User: How can a nanobody grip a surface where charged side chains, which favor water, lie among aromatic and aliphatic ones, which favor burial? That is the problem at this site on a c-type cytochrome from Sporocytophaga.

The target is: MNSKVVTVCLISIFLYNCNQIQKEAKDKVNISNDSLLKRGEYLVTIMACADCHSPKMKTDQGFVPDPDLTLSGHPSHKQLKDIDTSLTRTWAIFSEEGTASAGPWGVSYAANITSDPTGIGEWTQEQFNRAMKQGKYKGIEKARTLQPPMPWPSFAVLRDEDLKAIFTFLKSTKPIRNVPPDSKPRKDMNH

The starting nanobody is: QVQLVESGGGLVQAGGSLRLSCAASGRTDGIKLMGWFRQAPGKERDIVAAIIIPSGSPYYADSVKGRFTISRDNAKNTVYLQMNSLKPEDTAVYYCNALVSNGGFPFSSDSWGQGTQVTVSS

Here is the predicted structure of the unmutated complex.
Amino acid sequence: MNSKVVTVCLISIFLYNCNQIQKEAKDKVNISNDSLLKRGEYLVTIMACADCHSPKMKTDQGFVPDPDLTLSGHPSHKQLKDIDTSLTRTWAIFSEEGTASAGPWGVSYAANITSDPTGIGEWTQEQFNRAMKQGKYKGIEKARTLQPPMPWPSFAVLRDEDLKAIFTFLKSTKPIRNVPPDSKPRKDMNH
Amino acid sequence: QVQLVESGGGLVQAGGSLRLSCAASGRTDGIKLMGWFRQAPGKERDIVAAIIIPSGSPYYADSVKGRFTISRDNAKNTVYLQMNSLKPEDTAVYYCNALVSNGGFPFSSDSWGQGTQVTVSS
């Protein structure tokens, strides 16, 4: 039997097994990412992120989420005006669609949390974790604290695996370009 | 208001299967999620499975992953829970749940069915 023929057959068998191992590794990664996306979507849904971060459409049955604007934050052109500074001393008020609010703290506009660069698209996991666990504006280490009604103190106890799942899902969203109006302290809420 | 009607509960031997269904009616256009919870006697109500509306993404509790499958009808108002390889510890009242967007405060609320008994004998 020719030794060169045997050598070629063994090399071909080895290369075939190598390709099979690469396929299996890729499939395992895709399955893991799909599980993480599903967990993230579930968490984002039950945490009610869309209640404050998603613009709404008016219907004859009331307001419902606008599927074209999901998680895109308060619309840039809809800054609240003429906020009652006397009423808001002791009451919190919300816009009809829930993306803007005013109260004893001032005025808050829900952020864009889509995958767009104007949202969280250029954030790192570390920035996201800092925003959720420490309440840092845009996840910046020395930034101001997020204003009410963003309930970051309740989210500070989220496990790192769940924060990863939430962030992975948010990074998978449809990118929607929107820069909400600046949130303001009480002294500036009508400026 | 959303109304939920469950069906398909019953008595089954360990290793058997059951299929639960839940039909939603009323103001269904705001439904964000439909799911199944269960409550055994003396225990708290626990998540079993959920399906996100409109994406159709399923979620499962670890205790049922691989055994139970949640799905929905293309008509989008009925969800099913296929329960395979049933164990005595799956014995509970199973409740259908819908998480619904409101038009104002509160922005979201739950609707619940009356529950259906599932009993798994050893």

Expert: It needs both polar partners and a close nonpolar fit. The site includes a helical stretch bearing K38, R39, E41, Y42 and T45, the nearby D51, and a loop and strand running from Q61 to P65. Every structure and outcome here is a computed prediction, with nothing measured. Numbering is sequential along each chain, without an antibody scheme, and each variant is compared with the baseline, the best design so far.

User: In the binder's CDR1, L33 lies against target Y42 and T45. What does L to Y at position 33 do?

Expert: The variant ranks worse and has no reliable pose. The larger ring may not fit against the helix.

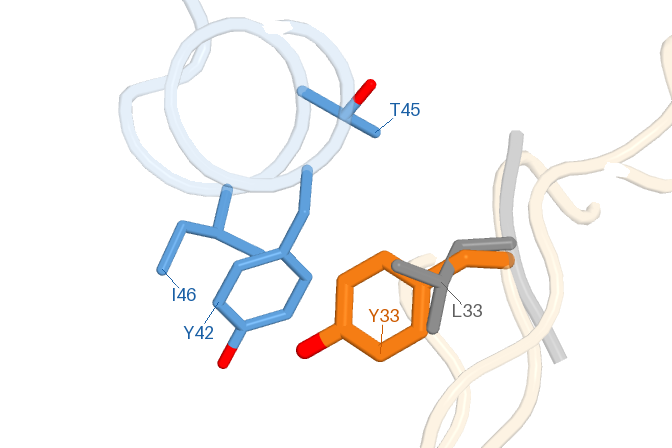
L to Y at position 33 near target Y42, T45 and I46, with the old side chain gray, the new one orange and target residues blue. Only one of the repeated predictions is pictured each time, with dashes for its possible hydrogen bonds; only those that persist from model to model count as bonds in the text.

User: What about D to Y at position 29, S to F at 57 and N to L at 102 together? D29 grazes target V64, S57 hydrogen-bonds to target E41, and N102 has no stable contact.

Expert: This combination scores below the baseline, and its placement is uncertain. Phenylalanine cannot hydrogen-bond to E41 as serine does, but any of the three could be responsible.

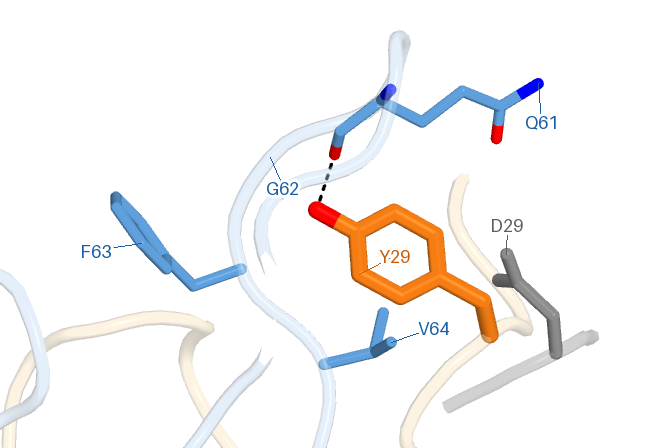
D to Y at position 29, beside target Q61, G62, F63 and V64.

User: In CDR2, I52 rests on target E41 and T45. How does I to H at position 52 fare?

Expert: It is predicted to impair binding. No dependable pose emerges, though a flat, polar ring is plausibly a poor substitute for a branched hydrocarbon here.

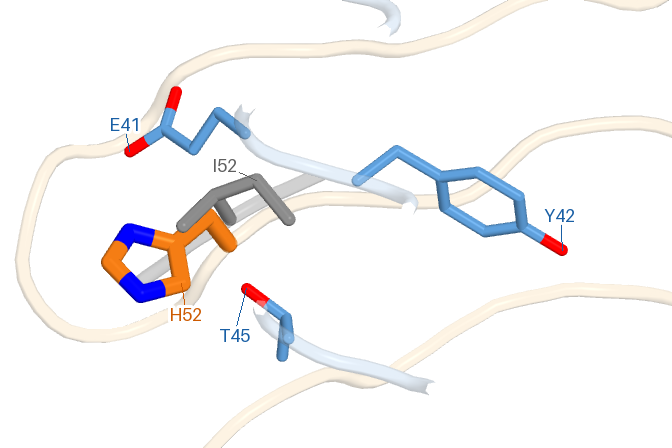
I to H at position 52, with target E41, Y42 and T45.

User: And D to N at position 29, where the aspartate only brushes target V64?

Expert: That is predicted to be about neutral. N29 hydrogen-bonds to target Q61, but an exposed bond may gain little over one to water. The starting design remains the baseline.

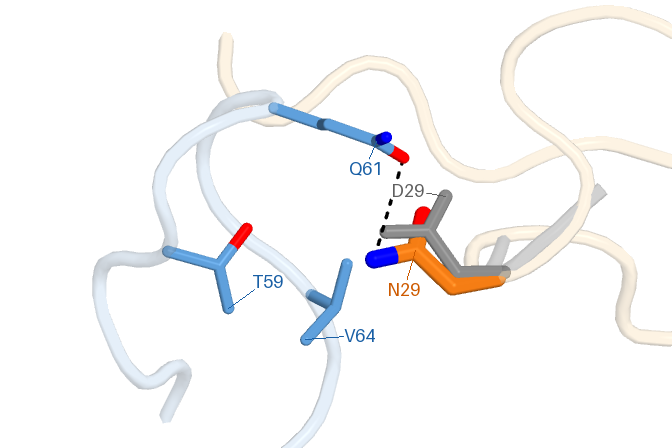
D to N at position 29, near target T59, Q61 and V64.

User: G103 in CDR3 skims target G62, F63 and E96. What happens with G to P at position 103?

Expert: The variant ranks better and becomes the baseline. P103 settles against target Q61 and V64, binder G104 forms a backbone-to-backbone hydrogen bond with target F63, and binder P106 meets target G98. Binder R27 and F105 stop packing on target Q61 and F94, respectively. Proline may stiffen the loop in a useful shape while adding nonpolar surface.

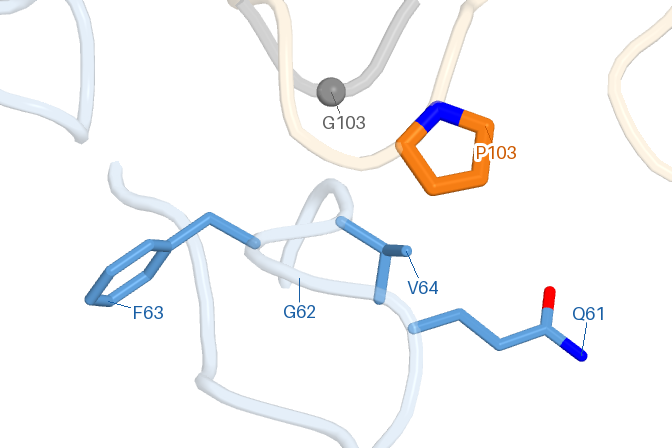
G to P at position 103, alongside target Q61, G62, F63 and V64.

User: What about L to R at position 33, replacing the leucine on target Y42 and T45?

Expert: It scores far below the baseline, with no trustworthy pose. Like tyrosine, arginine may be too big, and burying its charge would add a cost.

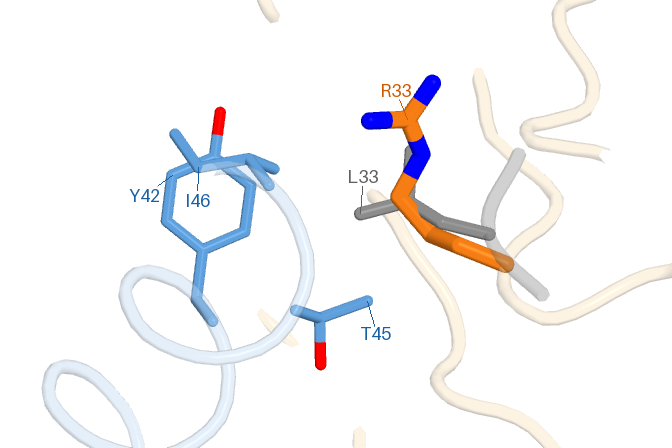
L to R at position 33, facing target Y42, T45 and I46.

User: Binder Y59 in CDR2 hydrogen-bonds to target R39 and lies against both R39 and Y42. How does Y to L at position 59 do?

Expert: The mutation is predicted to be strongly deleterious, and the binder cannot be placed reliably. Leucine keeps the nonpolar character but lacks the ring and hydroxyl, suggesting that hydrophobicity alone is insufficient.

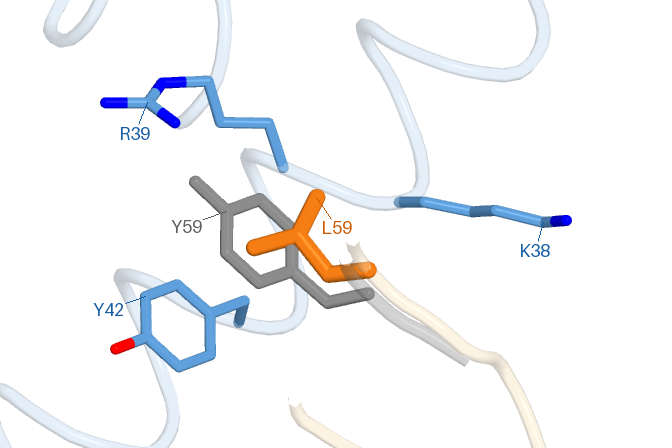
Y to L at position 59, with target K38, R39 and Y42.

User: And I to F at position 52, in place of the isoleucine touching target E41 and T45?

Expert: It ranks far worse, without a convincing pose. Both a polar and a nonpolar ring fare poorly here, so shape is the likelier obstacle.

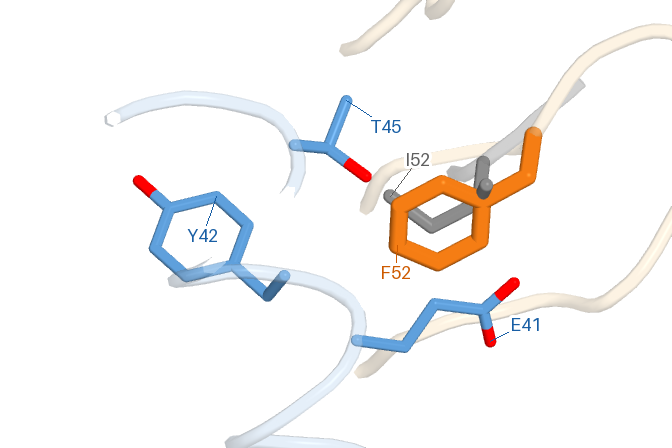
I to F at position 52, beside target E41, Y42 and T45.

User: What of L to F at position 33 with P to M at 103? L33 contacts target Y42 and T45, and P103 contacts target Q61 and V64.

Expert: The pair is predicted to impair binding greatly, and the pose is unresolved. This fits the idea that position 33 has little spare room, though losing the proline could also matter.

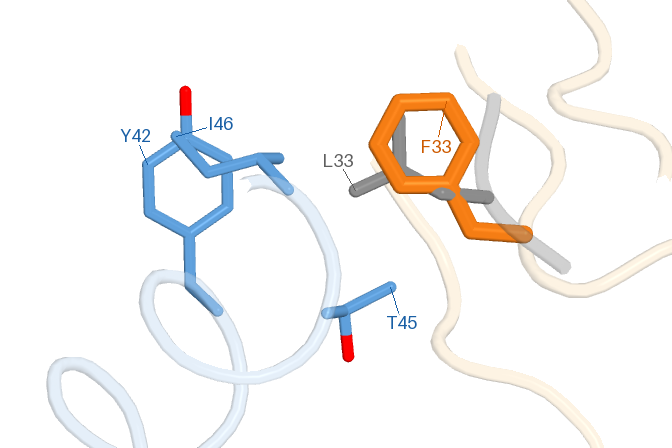
L to F at position 33, near target Y42, T45 and I46.

User: In CDR3, S101 just reaches target P65, while F107 lies on target D51 and F94. What do S to Y at position 101 and F to R at 107 do?

Expert: Together they score above the baseline and are carried forward. Y101 spreads across target D51, K56, F63, V64 and P65, whereas R107 only grazes D51. Binder T28 and D29 gain backbone hydrogen bonds to target Q61, although P103 loses its packing and G104 its bond to F63. The tyrosine's broad contact is a plausible cause, but neither mutation is tested alone.

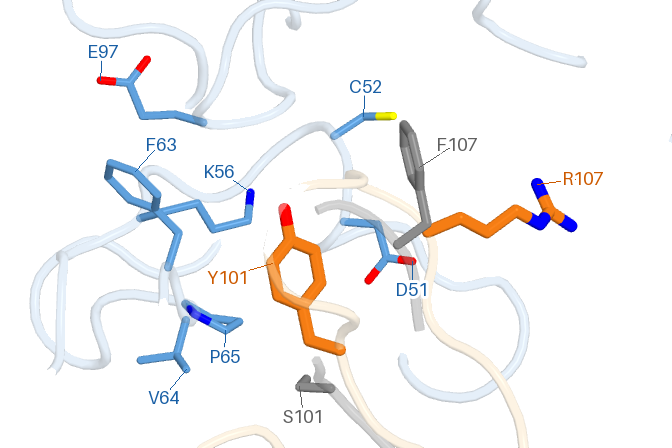
S to Y at position 101 and F to R at 107, among target D51, C52, K56, F63, V64, P65 and E97.

User: Binder S57 hydrogen-bonds to target E41. What does S to T at position 57 change?

Expert: It is predicted to improve binding, so it joins the baseline. T57 keeps the hydrogen bond and also nestles against target K38 and E41, while binder L99 gains contact with target I46. The extra methyl probably covers the nonpolar stems of those charged residues without sacrificing the hydroxyl.

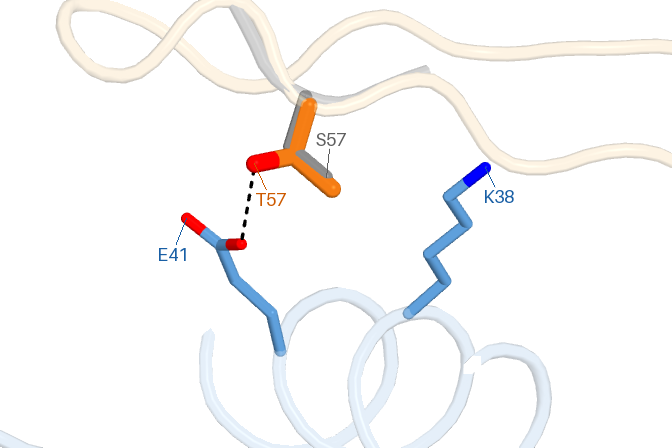
S to T at position 57, with target K38 and E41.

User: Consider Y to T at position 59, L to K at 99 and P to Q at 106. On the target, the tyrosine engages R39 and Y42, the leucine T45 and I46, and the proline D51 and F94.

Expert: This variant ranks far worse. Binder T59 hardly reaches target K38 and Y42, and K99 keeps only I46. Q106 hydrogen-bonds to the backbone of target E96 and G98, but binder T28 and D29 lose hydrogen bonds. Removing the tyrosine is a likely contributor, given the leucine result, though the effects cannot be separated.

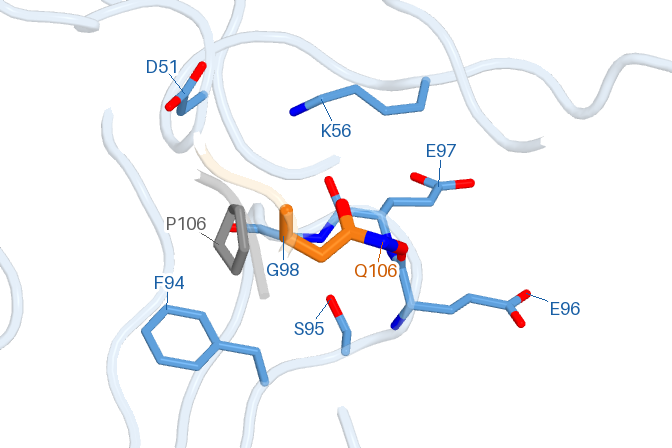
P to Q at position 106, near target D51, K56, F94 and S95 through G98.

User: What about Y to E at position 59, putting an acid where the tyrosine meets target R39 and Y42?

Expert: It scores far below the baseline. E59 forms a salt bridge with R39 and still touches Y42, while binder T28 and D29 lose their backbone bonds to target Q61. An ion pair that must shed water apparently cannot replace the ring's broad packing.

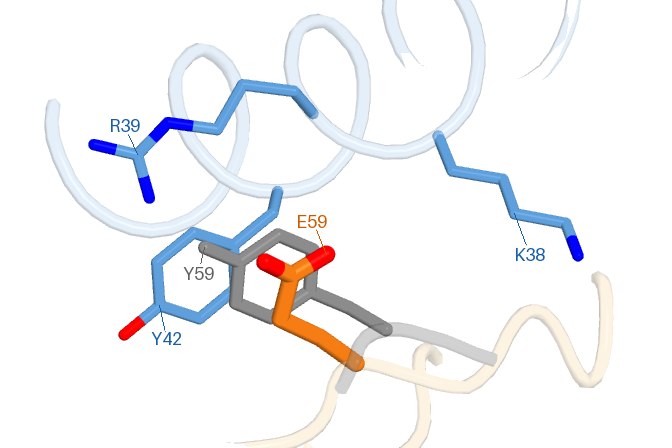
Y to E at position 59, facing target K38, R39 and Y42.

User: M34 in CDR1 has no lasting contact with the target. How does M to Q at position 34 fare?

Expert: It is predicted to be beneficial and enters the baseline. Q34 makes no lasting contact either, and binder A50 loses its packing on target Y42. The contacts do not explain the gain.

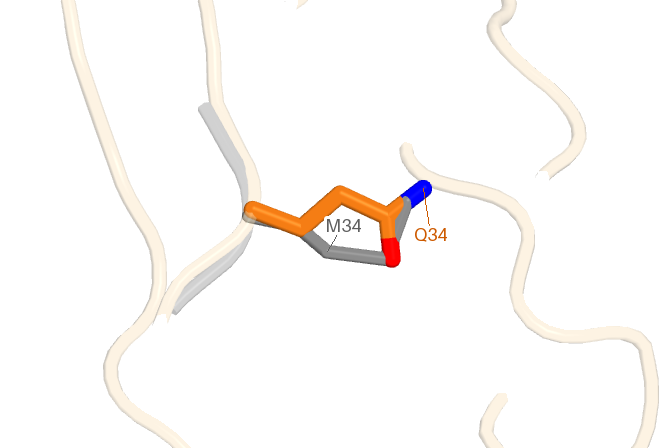
M to Q at position 34, with no target residue close enough to draw.

User: And P to T at position 54, P to E at 58 and P to G at 106? P54 grazes target P67, P58 grazes target K38, and P106 now has no stable contact.

Expert: The trio ranks better and becomes the baseline. T54 has no persistent contact, E58 brushes K38, and G106 brushes target D51. Binder A50 regains target Y42 and P103 meets target G62. Binder R27 shifts its hydrogen bond from the backbone of target Q61 to the side chain, while T28 and D29 each lose one. Removing prolines may let the loops settle, but no single mutation can be credited.

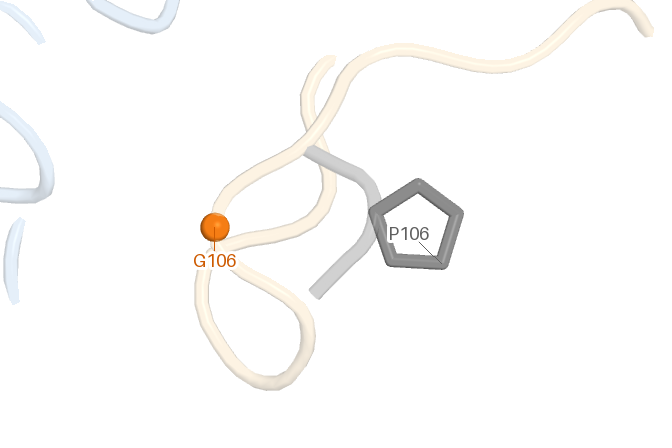
P to G at position 106, with the old binder laid onto the new pose and no target residue close enough to draw.

User: What does Y to D at position 59 do, with the tyrosine still bonded to target R39 and resting on Y42?

Expert: It is predicted to impair binding severely. D59 touches both residues and forms a salt bridge with R39, while binder R27 loses its bond to target Q61. As with glutamate, charge pairing seems a poor trade for the aromatic ring.

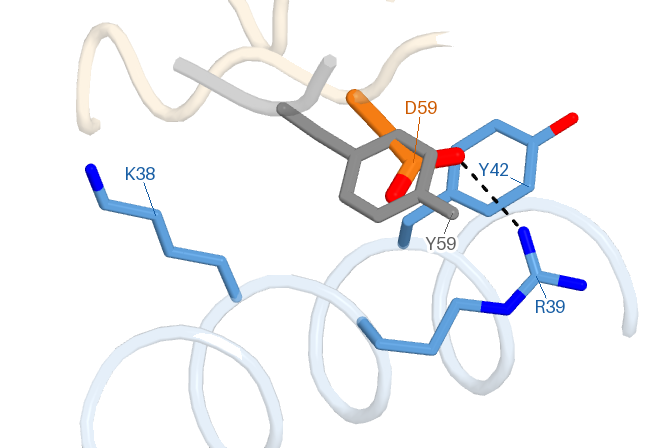
Y to D at position 59, beside target K38, R39 and Y42.

User: Which design comes out best, and what does this target want from a binder?

Expert: The best carries Q34, T54, T57, E58, Y101, P103, G106 and R107. It ranks far better than the start, and its interface is predicted with confidence.

Its sequence is: QVQLVESGGGLVQAGGSLRLSCAASGRTDGIKLQGWFRQAPGKERDIVAAIIITSGTEYYADSVKGRFTISRDNAKNTVYLQMNSLKPEDTAVYYCNALVYNPGFGRSSDSWGQGTQVTVSS

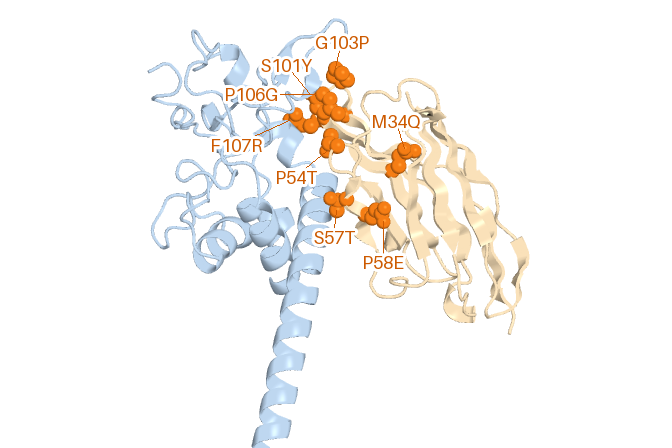
The whole final complex, with the target pale blue, the binder pale orange and side chains that differ from the start as orange spheres.

Against the target's helix, the predictions favor aliphatic side chains of moderate size: binder L33 on Y42 and T45, I52 on E41, and L99 on T45. They favor tyrosine at position 59, covering target R39 and Y42, and small hydroxyl residues toward target E41, with threonine preferred at 57 alongside S55.

Target D51 is met by a salt bridge from binder K32 and hydrogen bonds from S108, though neither is varied. Toward the target's loop and strand, the favored design places a rigid P103 on Q61, G62 and V64, and a broad Y101 that packs on D51, K56 and P65 and hydrogen-bonds to the F63 backbone. The tyrosine's support comes from a paired change with R107, which ends up against target F94.

The predictions disfavor larger side chains at binder position 33, rings at 52, and trading Y59 for a smaller or acidic residue, even one that gains a salt bridge.